A helical minibinder against a JAMM-motif protein of Piscibacillus halophilus

The target is the proteasome lid subunit RPN8/RPN11 of Piscibacillus halophilus, or possibly one domain of it: MTHADPITIKRHVLNEMIEHATYSLPSEGCGLLIGQKRKIQTFLPLINESKDENQFKITSKQLERVLSAVSFINQEVVAIYHSHPSTRAVPSSLDLRNHMDTDVKMIIVSLKHLKPTVKCYEILNHLDYKECPLIIDNGSGKEVNENGKKV

The starting binder has 67 residues: MTEEEERKEGIKKMKKVAAFQFKMLRKTPPDDPEKIAIYVLALLDLAIEFGAESILDGLEEYMEEMK

The site on the target centres on a strand and its adjoining loop, running from Thr42 to Ile47 and rich in nonpolar side chains. One flanking helix presents Glu16, Glu19, His20 and Tyr23, and another presents Arg65, Ala69 and Ile73. The binder meets this surface mainly with its first two helices.

All structures and binding effects described here are computed, and none has been measured. Each step mutates the template, meaning the best binder so far, and is judged against it. The template stays in place unless a replacement is stated.

In the first step, engagement of the target by the p.Lys16Arg and p.Tyr39Met variant is predicted to wane. Arginine in the binder's first helix reproduces the lysine's contacts with target Tyr23. In the second helix, Tyr39 lies along target Phe43, Leu44 and Pro45 and hydrogen-bonds to the Phe43 backbone, whereas methionine only grazes the strand. Loss of the broad ring is the likelier cause, though the mutations are not separated.

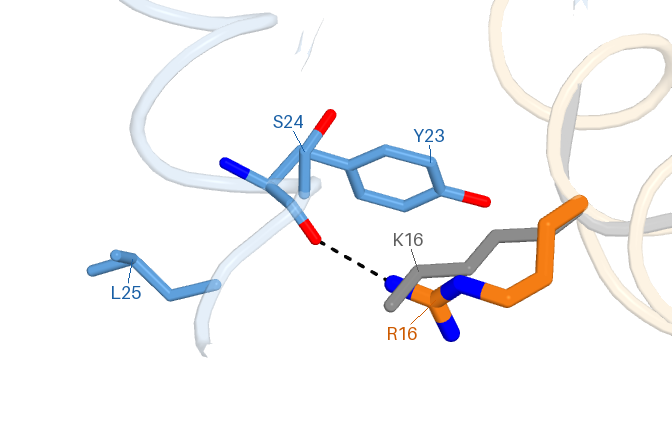
The p.Lys16Arg site near target Tyr23, Ser24 and Leu25, with the old side chain gray, the new one orange and target residues blue. The close-ups each come from a single predicted structure, whose polar contacts are dashed; the text counts only contacts that most of the models share.

For mutant p.Asp45Glu, computed target binding is diminished. Asp45, in the binder's second helix, rests against target Arg65, and the longer glutamate adds a salt bridge to it. The contacts do not explain the decline, which cautions against assuming that an extra ion pair is a gain.

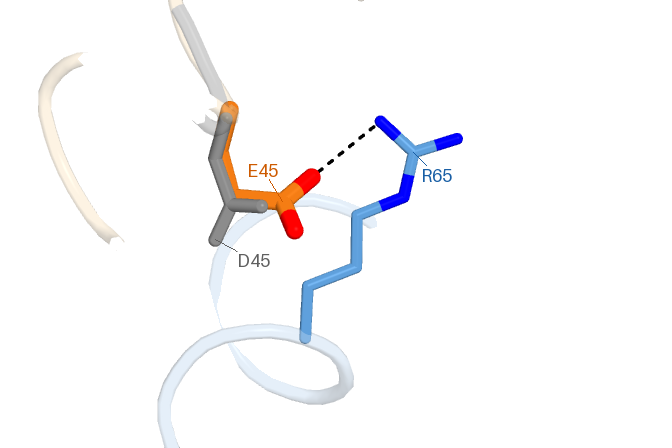
The p.Asp45Glu mutation beside target Arg65.

If the binder is given p.Lys16Val and p.Val17Met, it will likely bind the target much worse. Valine at 16 still touches target Tyr23 but lacks the lysine's hydrogen bonds. Methionine at 17 extends beyond target Leu46 and Ile47 to Pro45, while binder Met14 and Gln21 lose their packing against Ile47 and Pro45, respectively. Crowding by the longer side chain and the lost polar contacts may both contribute.

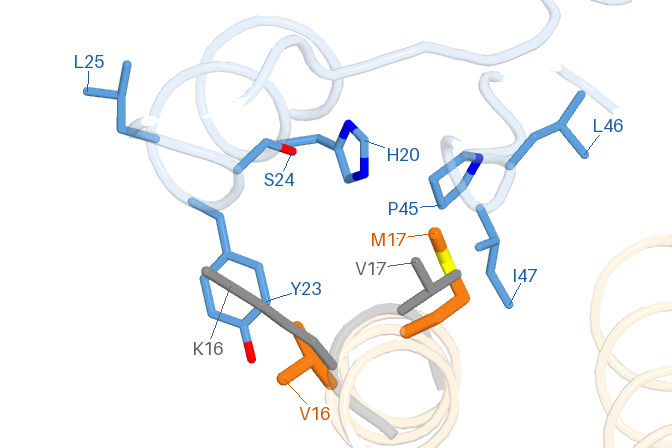
The p.Lys16Val and p.Val17Met mutations, with target Tyr23 and Pro45 to Ile47.

Given p.Val17Met and p.Tyr39Leu, the variant is expected to fall far short of the template. Methionine again reaches target Pro45, and binder Gln21 loses both its packing and its backbone hydrogen bond there. Leucine at 39 retains only a faint contact with target Leu44. Each mutation is suspect, and the repeated disturbance of Gln21 suggests that position 17 has little spare room.

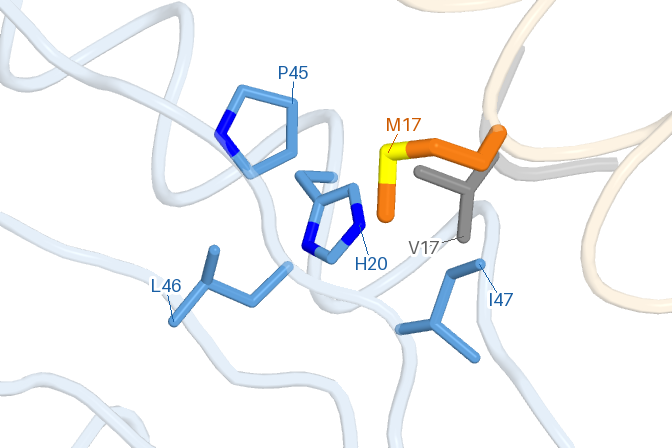
The p.Val17Met mutation near target His20, Pro45, Leu46 and Ile47.

Together, p.Ala42Trp and p.Asp45Arg leave the design a far weaker binder in the prediction. In the template, binder Ala42 sits against target Leu44 and binder Asp45 against target Arg65. The variant cannot be placed reliably on the target, so its contacts are unknown. A bulky indole in an alanine's space and a positive charge facing arginine are both plausible causes.

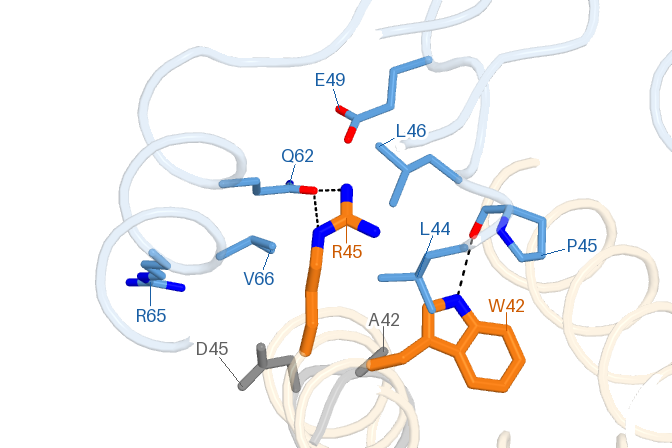
The p.Ala42Trp and p.Asp45Arg mutations, with target Leu44, Arg65 and their neighbours.

Should p.Ser54Asp be adopted, the target is expected to be held more tightly. Position 54 lies in the binder's third helix, and neither side chain makes lasting contact with the target. Elsewhere, binder Gln21 gains contact with target Leu44, while binder Glu65 leaves target Tyr23. These shifts offer no clear explanation, and the effect may be indirect, through the binder's own fold. This variant becomes the template.

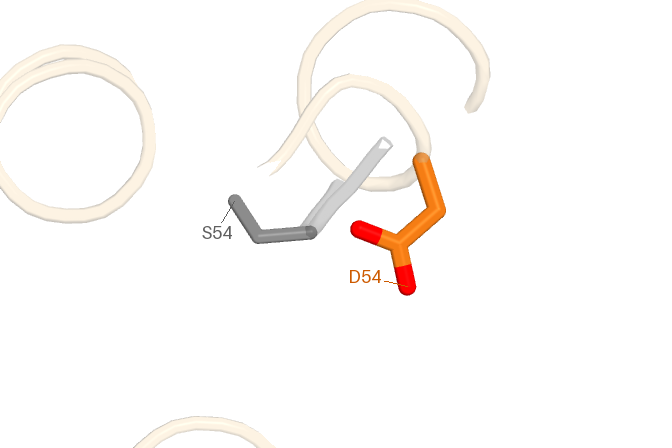
The p.Ser54Asp mutation, with no target residue near enough to be drawn.

Modelled engagement of the target by the p.Lys16Gln and p.Glu49Tyr variant persists essentially unchanged. Glutamine stays against target Tyr23 and keeps the hydrogen bond made through the binder's backbone, but loses the one to the target's backbone. Binder Glu49, which pairs with target Lys61 in this template, gives way to a tyrosine that only brushes it. Neither lost interaction appears essential.

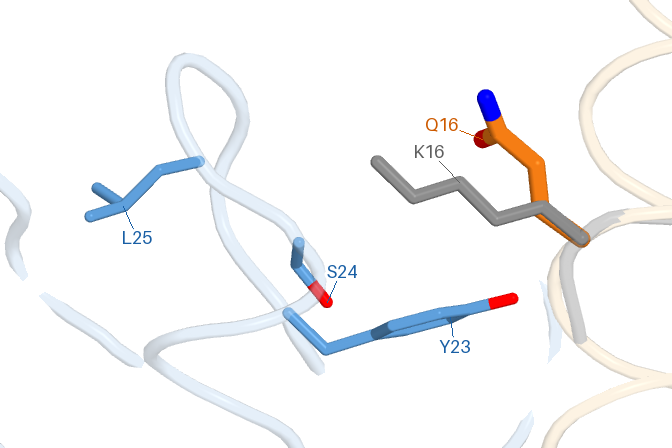
The p.Lys16Gln mutation near target Tyr23, Ser24 and Leu25.

For the double mutant p.Tyr39Phe and p.Leu46Gln, predicted target binding is preserved. Phenylalanine gives up the hydrogen bond and contact with target Phe43 but still covers Leu44 and Pro45. Glutamine at 46 touches target Ile47, as the leucine does. Set beside the methionine and leucine variants at 39, this suggests that the ring matters more than its hydroxyl.

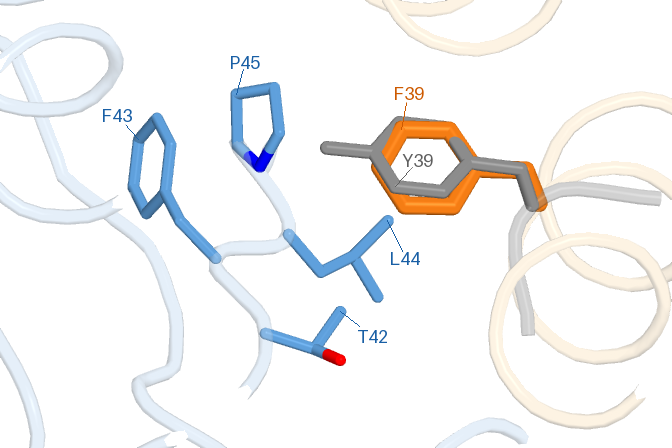
The p.Tyr39Phe mutation beside target Thr42, Phe43, Leu44 and Pro45.

With p.Leu41His, the binder will likely bind the target much worse. Leu41, in its second helix, makes a nonpolar contact with target Ala69. The variant docks differently, with histidine against target Ile34, Thr42 and Ile73 and hydrogen-bonded to Gln75. A polar ring probably suits the original spot poorly, and the new contacts reflect a displaced binder.

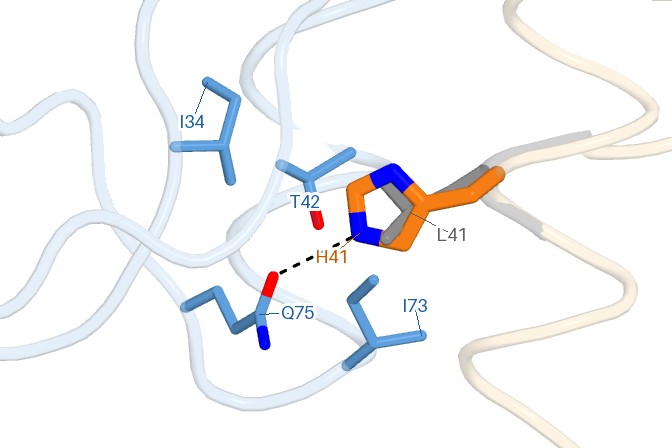
The p.Leu41His mutation with target Ile34, Thr42, Ile73 and Gln75, the old binder being superimposed on the new pose.

Carrying p.Lys16Gln and p.Ile38Thr, the variant is expected to rank far below the template. Glutamine behaves at target Tyr23 as before. Binder Ile38 spans target Ile34, Thr42, Leu44 and Ile73, but the smaller, polar threonine loses both isoleucines, and binder Glu34 also parts from Ile73. Since Gln16 is tolerated in another pairing, the underfilled hydrophobic patch is the probable cause.

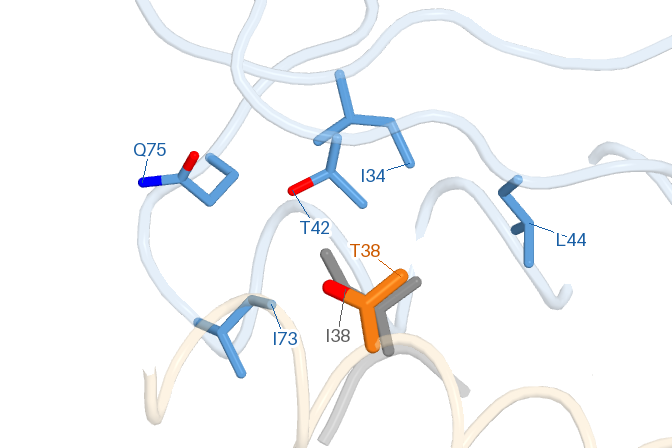
The p.Ile38Thr mutation among target Ile34, Thr42, Leu44, Ile73 and Gln75.

Applied to the template bearing Asp54, p.Asp45Glu leaves an about equally good binder by computation. Here the aspartate already forms a salt bridge with target Arg65, and glutamate simply maintains it. The earlier penalty is absent, so the effect of this mutation seems to depend on its background.

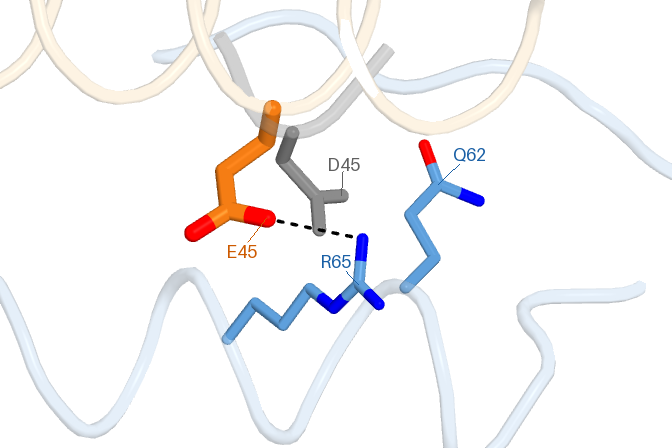
The p.Asp45Glu mutation near target Gln62 and Arg65.

Should p.Phe20Trp be adopted, the target is predicted to be held far more weakly. Phe20, in the binder's first helix, nestles among target Glu19, His20, Tyr23 and Pro45, and tryptophan touches the same residues. However, binder Tyr39 shifts from target Pro45 toward Thr42, and binder Glu34 loses target Ile73. The larger ring may wedge the surfaces out of register.

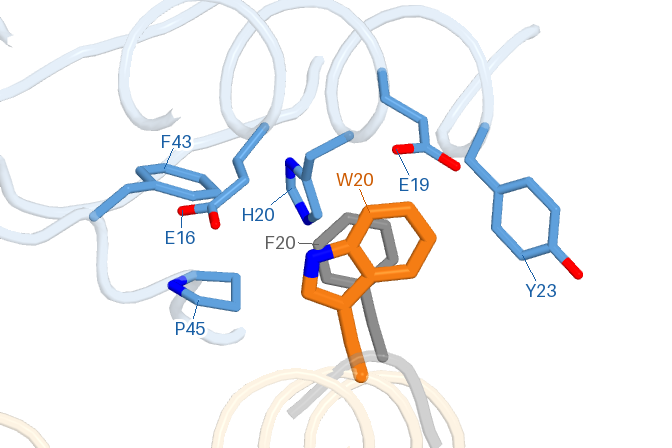
The p.Phe20Trp mutation amid target Glu19, His20, Tyr23, Pro45 and their neighbours.

Engagement of the target by the p.Val17Ala and p.Gln21Asn variant is computed to wane sharply. Both side chains are shortened. Alanine keeps target Ile47 but no longer reaches Leu46, and asparagine loses the glutamine's contact with target Leu44 and its hydrogen bond to the Pro45 backbone. The first helix presumably needs this reach, although the share of each mutation is unknown.

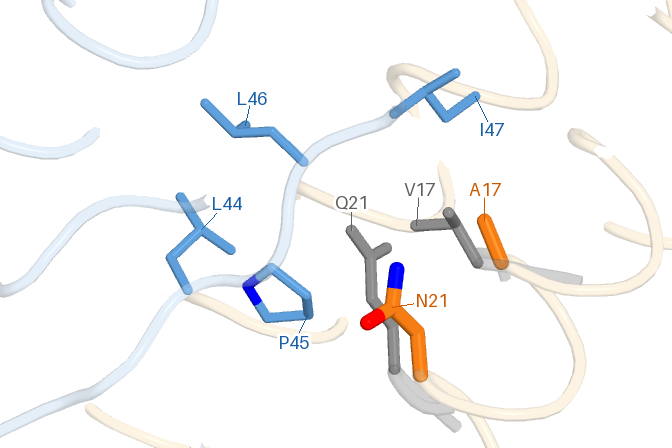
The p.Val17Ala and p.Gln21Asn mutations along target Leu44 to Ile47.

For mutant p.Ile38Thr with p.Ile48Ala, modelled target binding is diminished. Threonine again fails to reach target Ile34 and Ile73, while alanine at 48 removes only a marginal contact with target Arg65. The decline is smaller than with the earlier Thr38 variant, but the shared loss supports a need for hydrophobic bulk at 38.

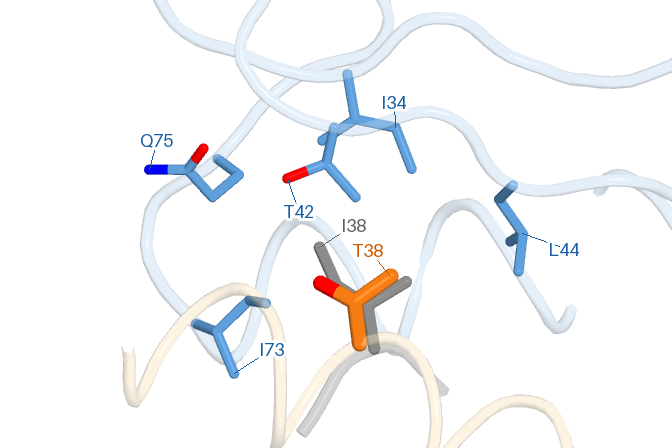
The p.Ile38Thr mutation facing target Ile34, Thr42, Leu44, Ile73 and Gln75.

If the binder receives p.Lys23Asn, it will likely bind the target about as well as before. The lysine, in the first helix, forms a salt bridge with target Glu19, whereas asparagine finds no lasting partner. The ion pair seems dispensable, but the variant also docks differently, which makes that reading less secure.

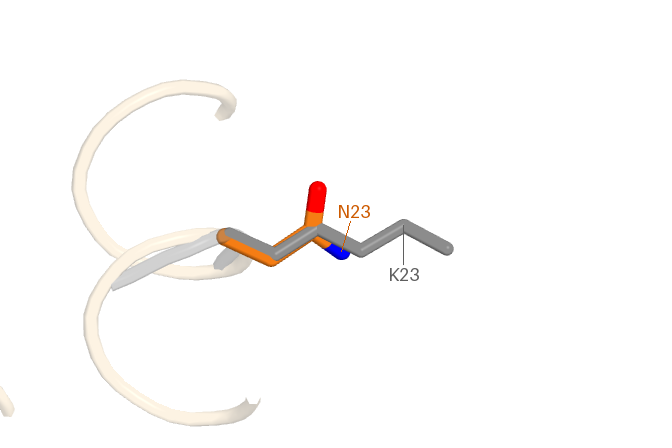
The p.Lys23Asn mutation, with the old binder superimposed on the new pose and no target residue within drawing range.

Given p.Glu6Arg, the variant is expected to roughly equal the template. Near the start of the binder's first helix, a salt bridge with target Lys51 is exchanged for neighbouring positive charges. The tolerance suggests a peripheral position, where water screens the charges and flexible side chains can move apart.

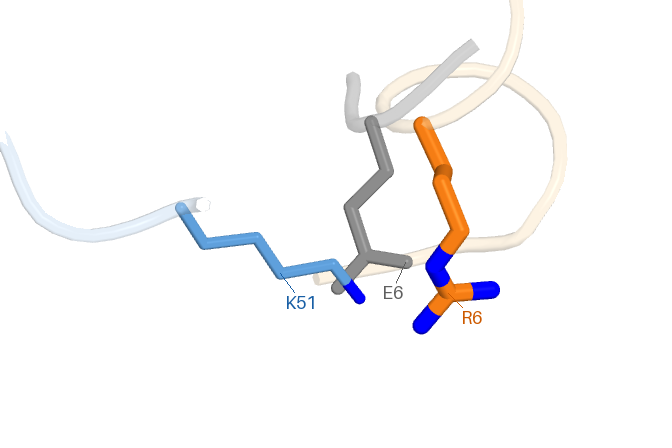
The p.Glu6Arg mutation beside target Lys51.

The mutation p.Lys35Arg leaves the design a comparable binder in the model. Arginine, in the second helix, keeps the lysine's salt bridge with target Glu16 while losing its contact with Thr42. Either long, basic side chain appears to serve here.

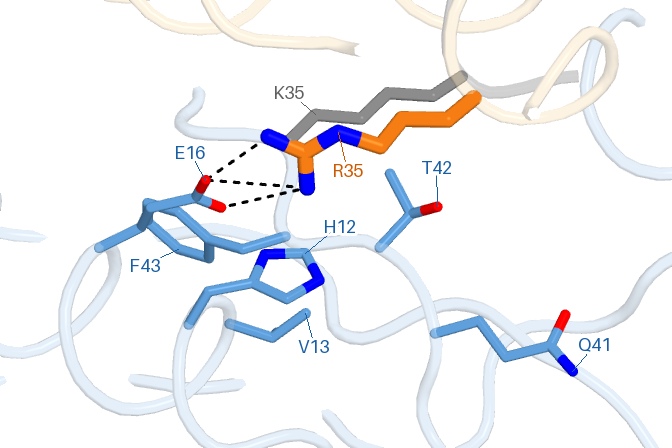
The p.Lys35Arg mutation near target His12, Glu16, Thr42 and their neighbours.

Should p.Lys35Ala and p.Asp45Asn be adopted, the target is expected to be held much more weakly. These remove the charges that pair with target Glu16 and Arg65, on opposite flanks of the strand, and no dependable docked arrangement emerges. The two charges may help orient the second helix, but their separate importance is unresolved.

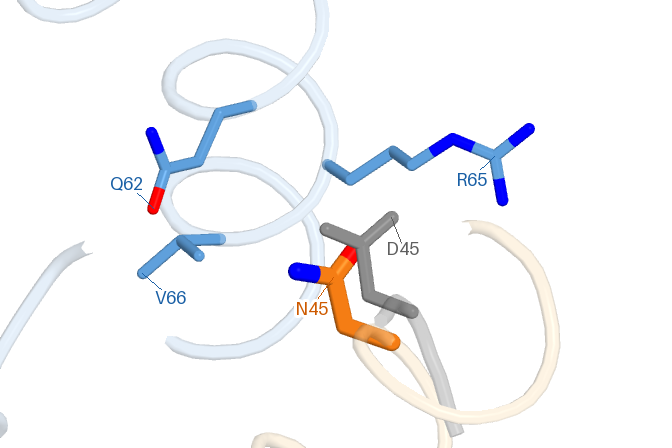
The p.Asp45Asn mutation near target Gln62, Arg65 and Val66.

Engagement of the target by the p.Met24Leu and p.Asp45Glu variant is predicted to intensify. Met24, in the binder's first helix, touches only target Glu16, while leucine also meets Phe43 and Pro45. Glutamate keeps the salt bridge with target Arg65, and binder Lys35 trades target Glu16 for hydrogen bonds to His12 and the Gln41 backbone. Because p.Asp45Glu alone is neutral on this template, a snug fit of the branched leucine is the likelier source of the gain. Leucine is never tested alone, however, and Met24 reaches the same residues in several unimproved variants. Both mutations are carried forward.

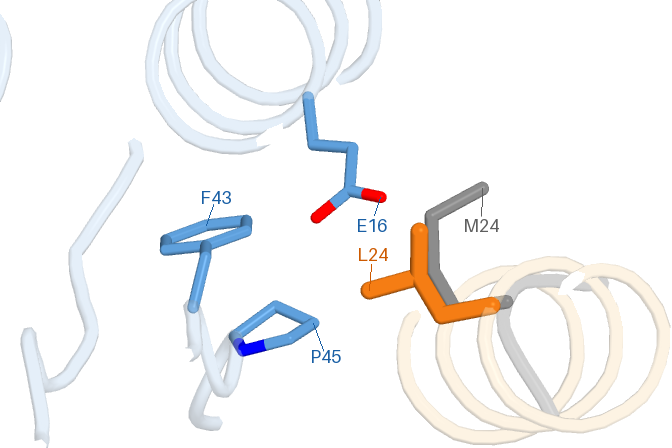
The p.Met24Leu mutation with target Glu16, Phe43 and Pro45.

This variant is the best design overall. It combines p.Met24Leu, p.Asp45Glu and p.Ser54Asp, has a confidently modelled interface, and is predicted to bind far better than the starting design.

Its sequence is: MTEEEERKEGIKKMKKVAAFQFKLLRKTPPDDPEKIAIYVLALLELAIEFGAEDILDGLEEYMEEMK

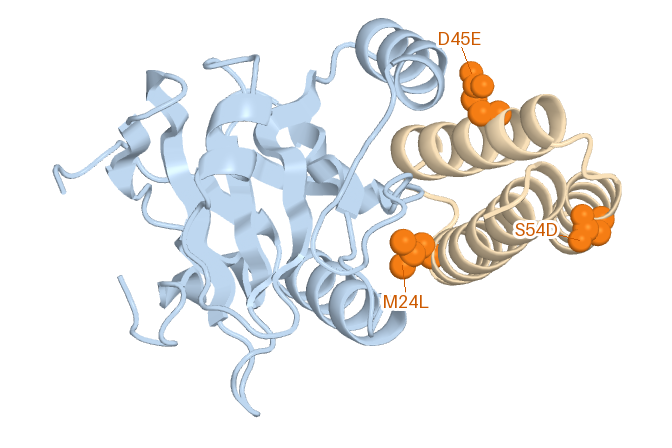
The final complex, with the target pale blue, the binder pale orange and the side chains that differ from the start shown as orange spheres.

The predictions favor a binder that covers the target's strand and loop with closely sized side chains. On the first helix, that means a compact valine at 17 against target Leu46 and Ile47, phenylalanine at 20 between target Tyr23 and Pro45, a glutamine at 21 long enough to reach the Pro45 backbone, and leucine at 24 over target Phe43. On the second, it means isoleucine at 38 between target Ile34 and Ile73, an aromatic ring at 39 along the strand, leucine at 41 against target Ala69, and probably a small residue at 42.

Around this core, the predictions favor a basic residue at binder position 35, an acidic one at 45 facing target Arg65, and lysine or glutamine at 16 beside target Tyr23. Aspartate at 54 helps without steady target contact, while the salt bridges from binder positions 6, 23 and 49 appear optional. The changes to avoid are tryptophan at 20, histidine at 41 and removal of both charges at 35 and 45. On the evidence of paired mutations, the predictions also disfavor resizing 17, shortening 21, putting threonine at 38, losing the ring at 39, and combining bulk at 42 with a positive charge at 45.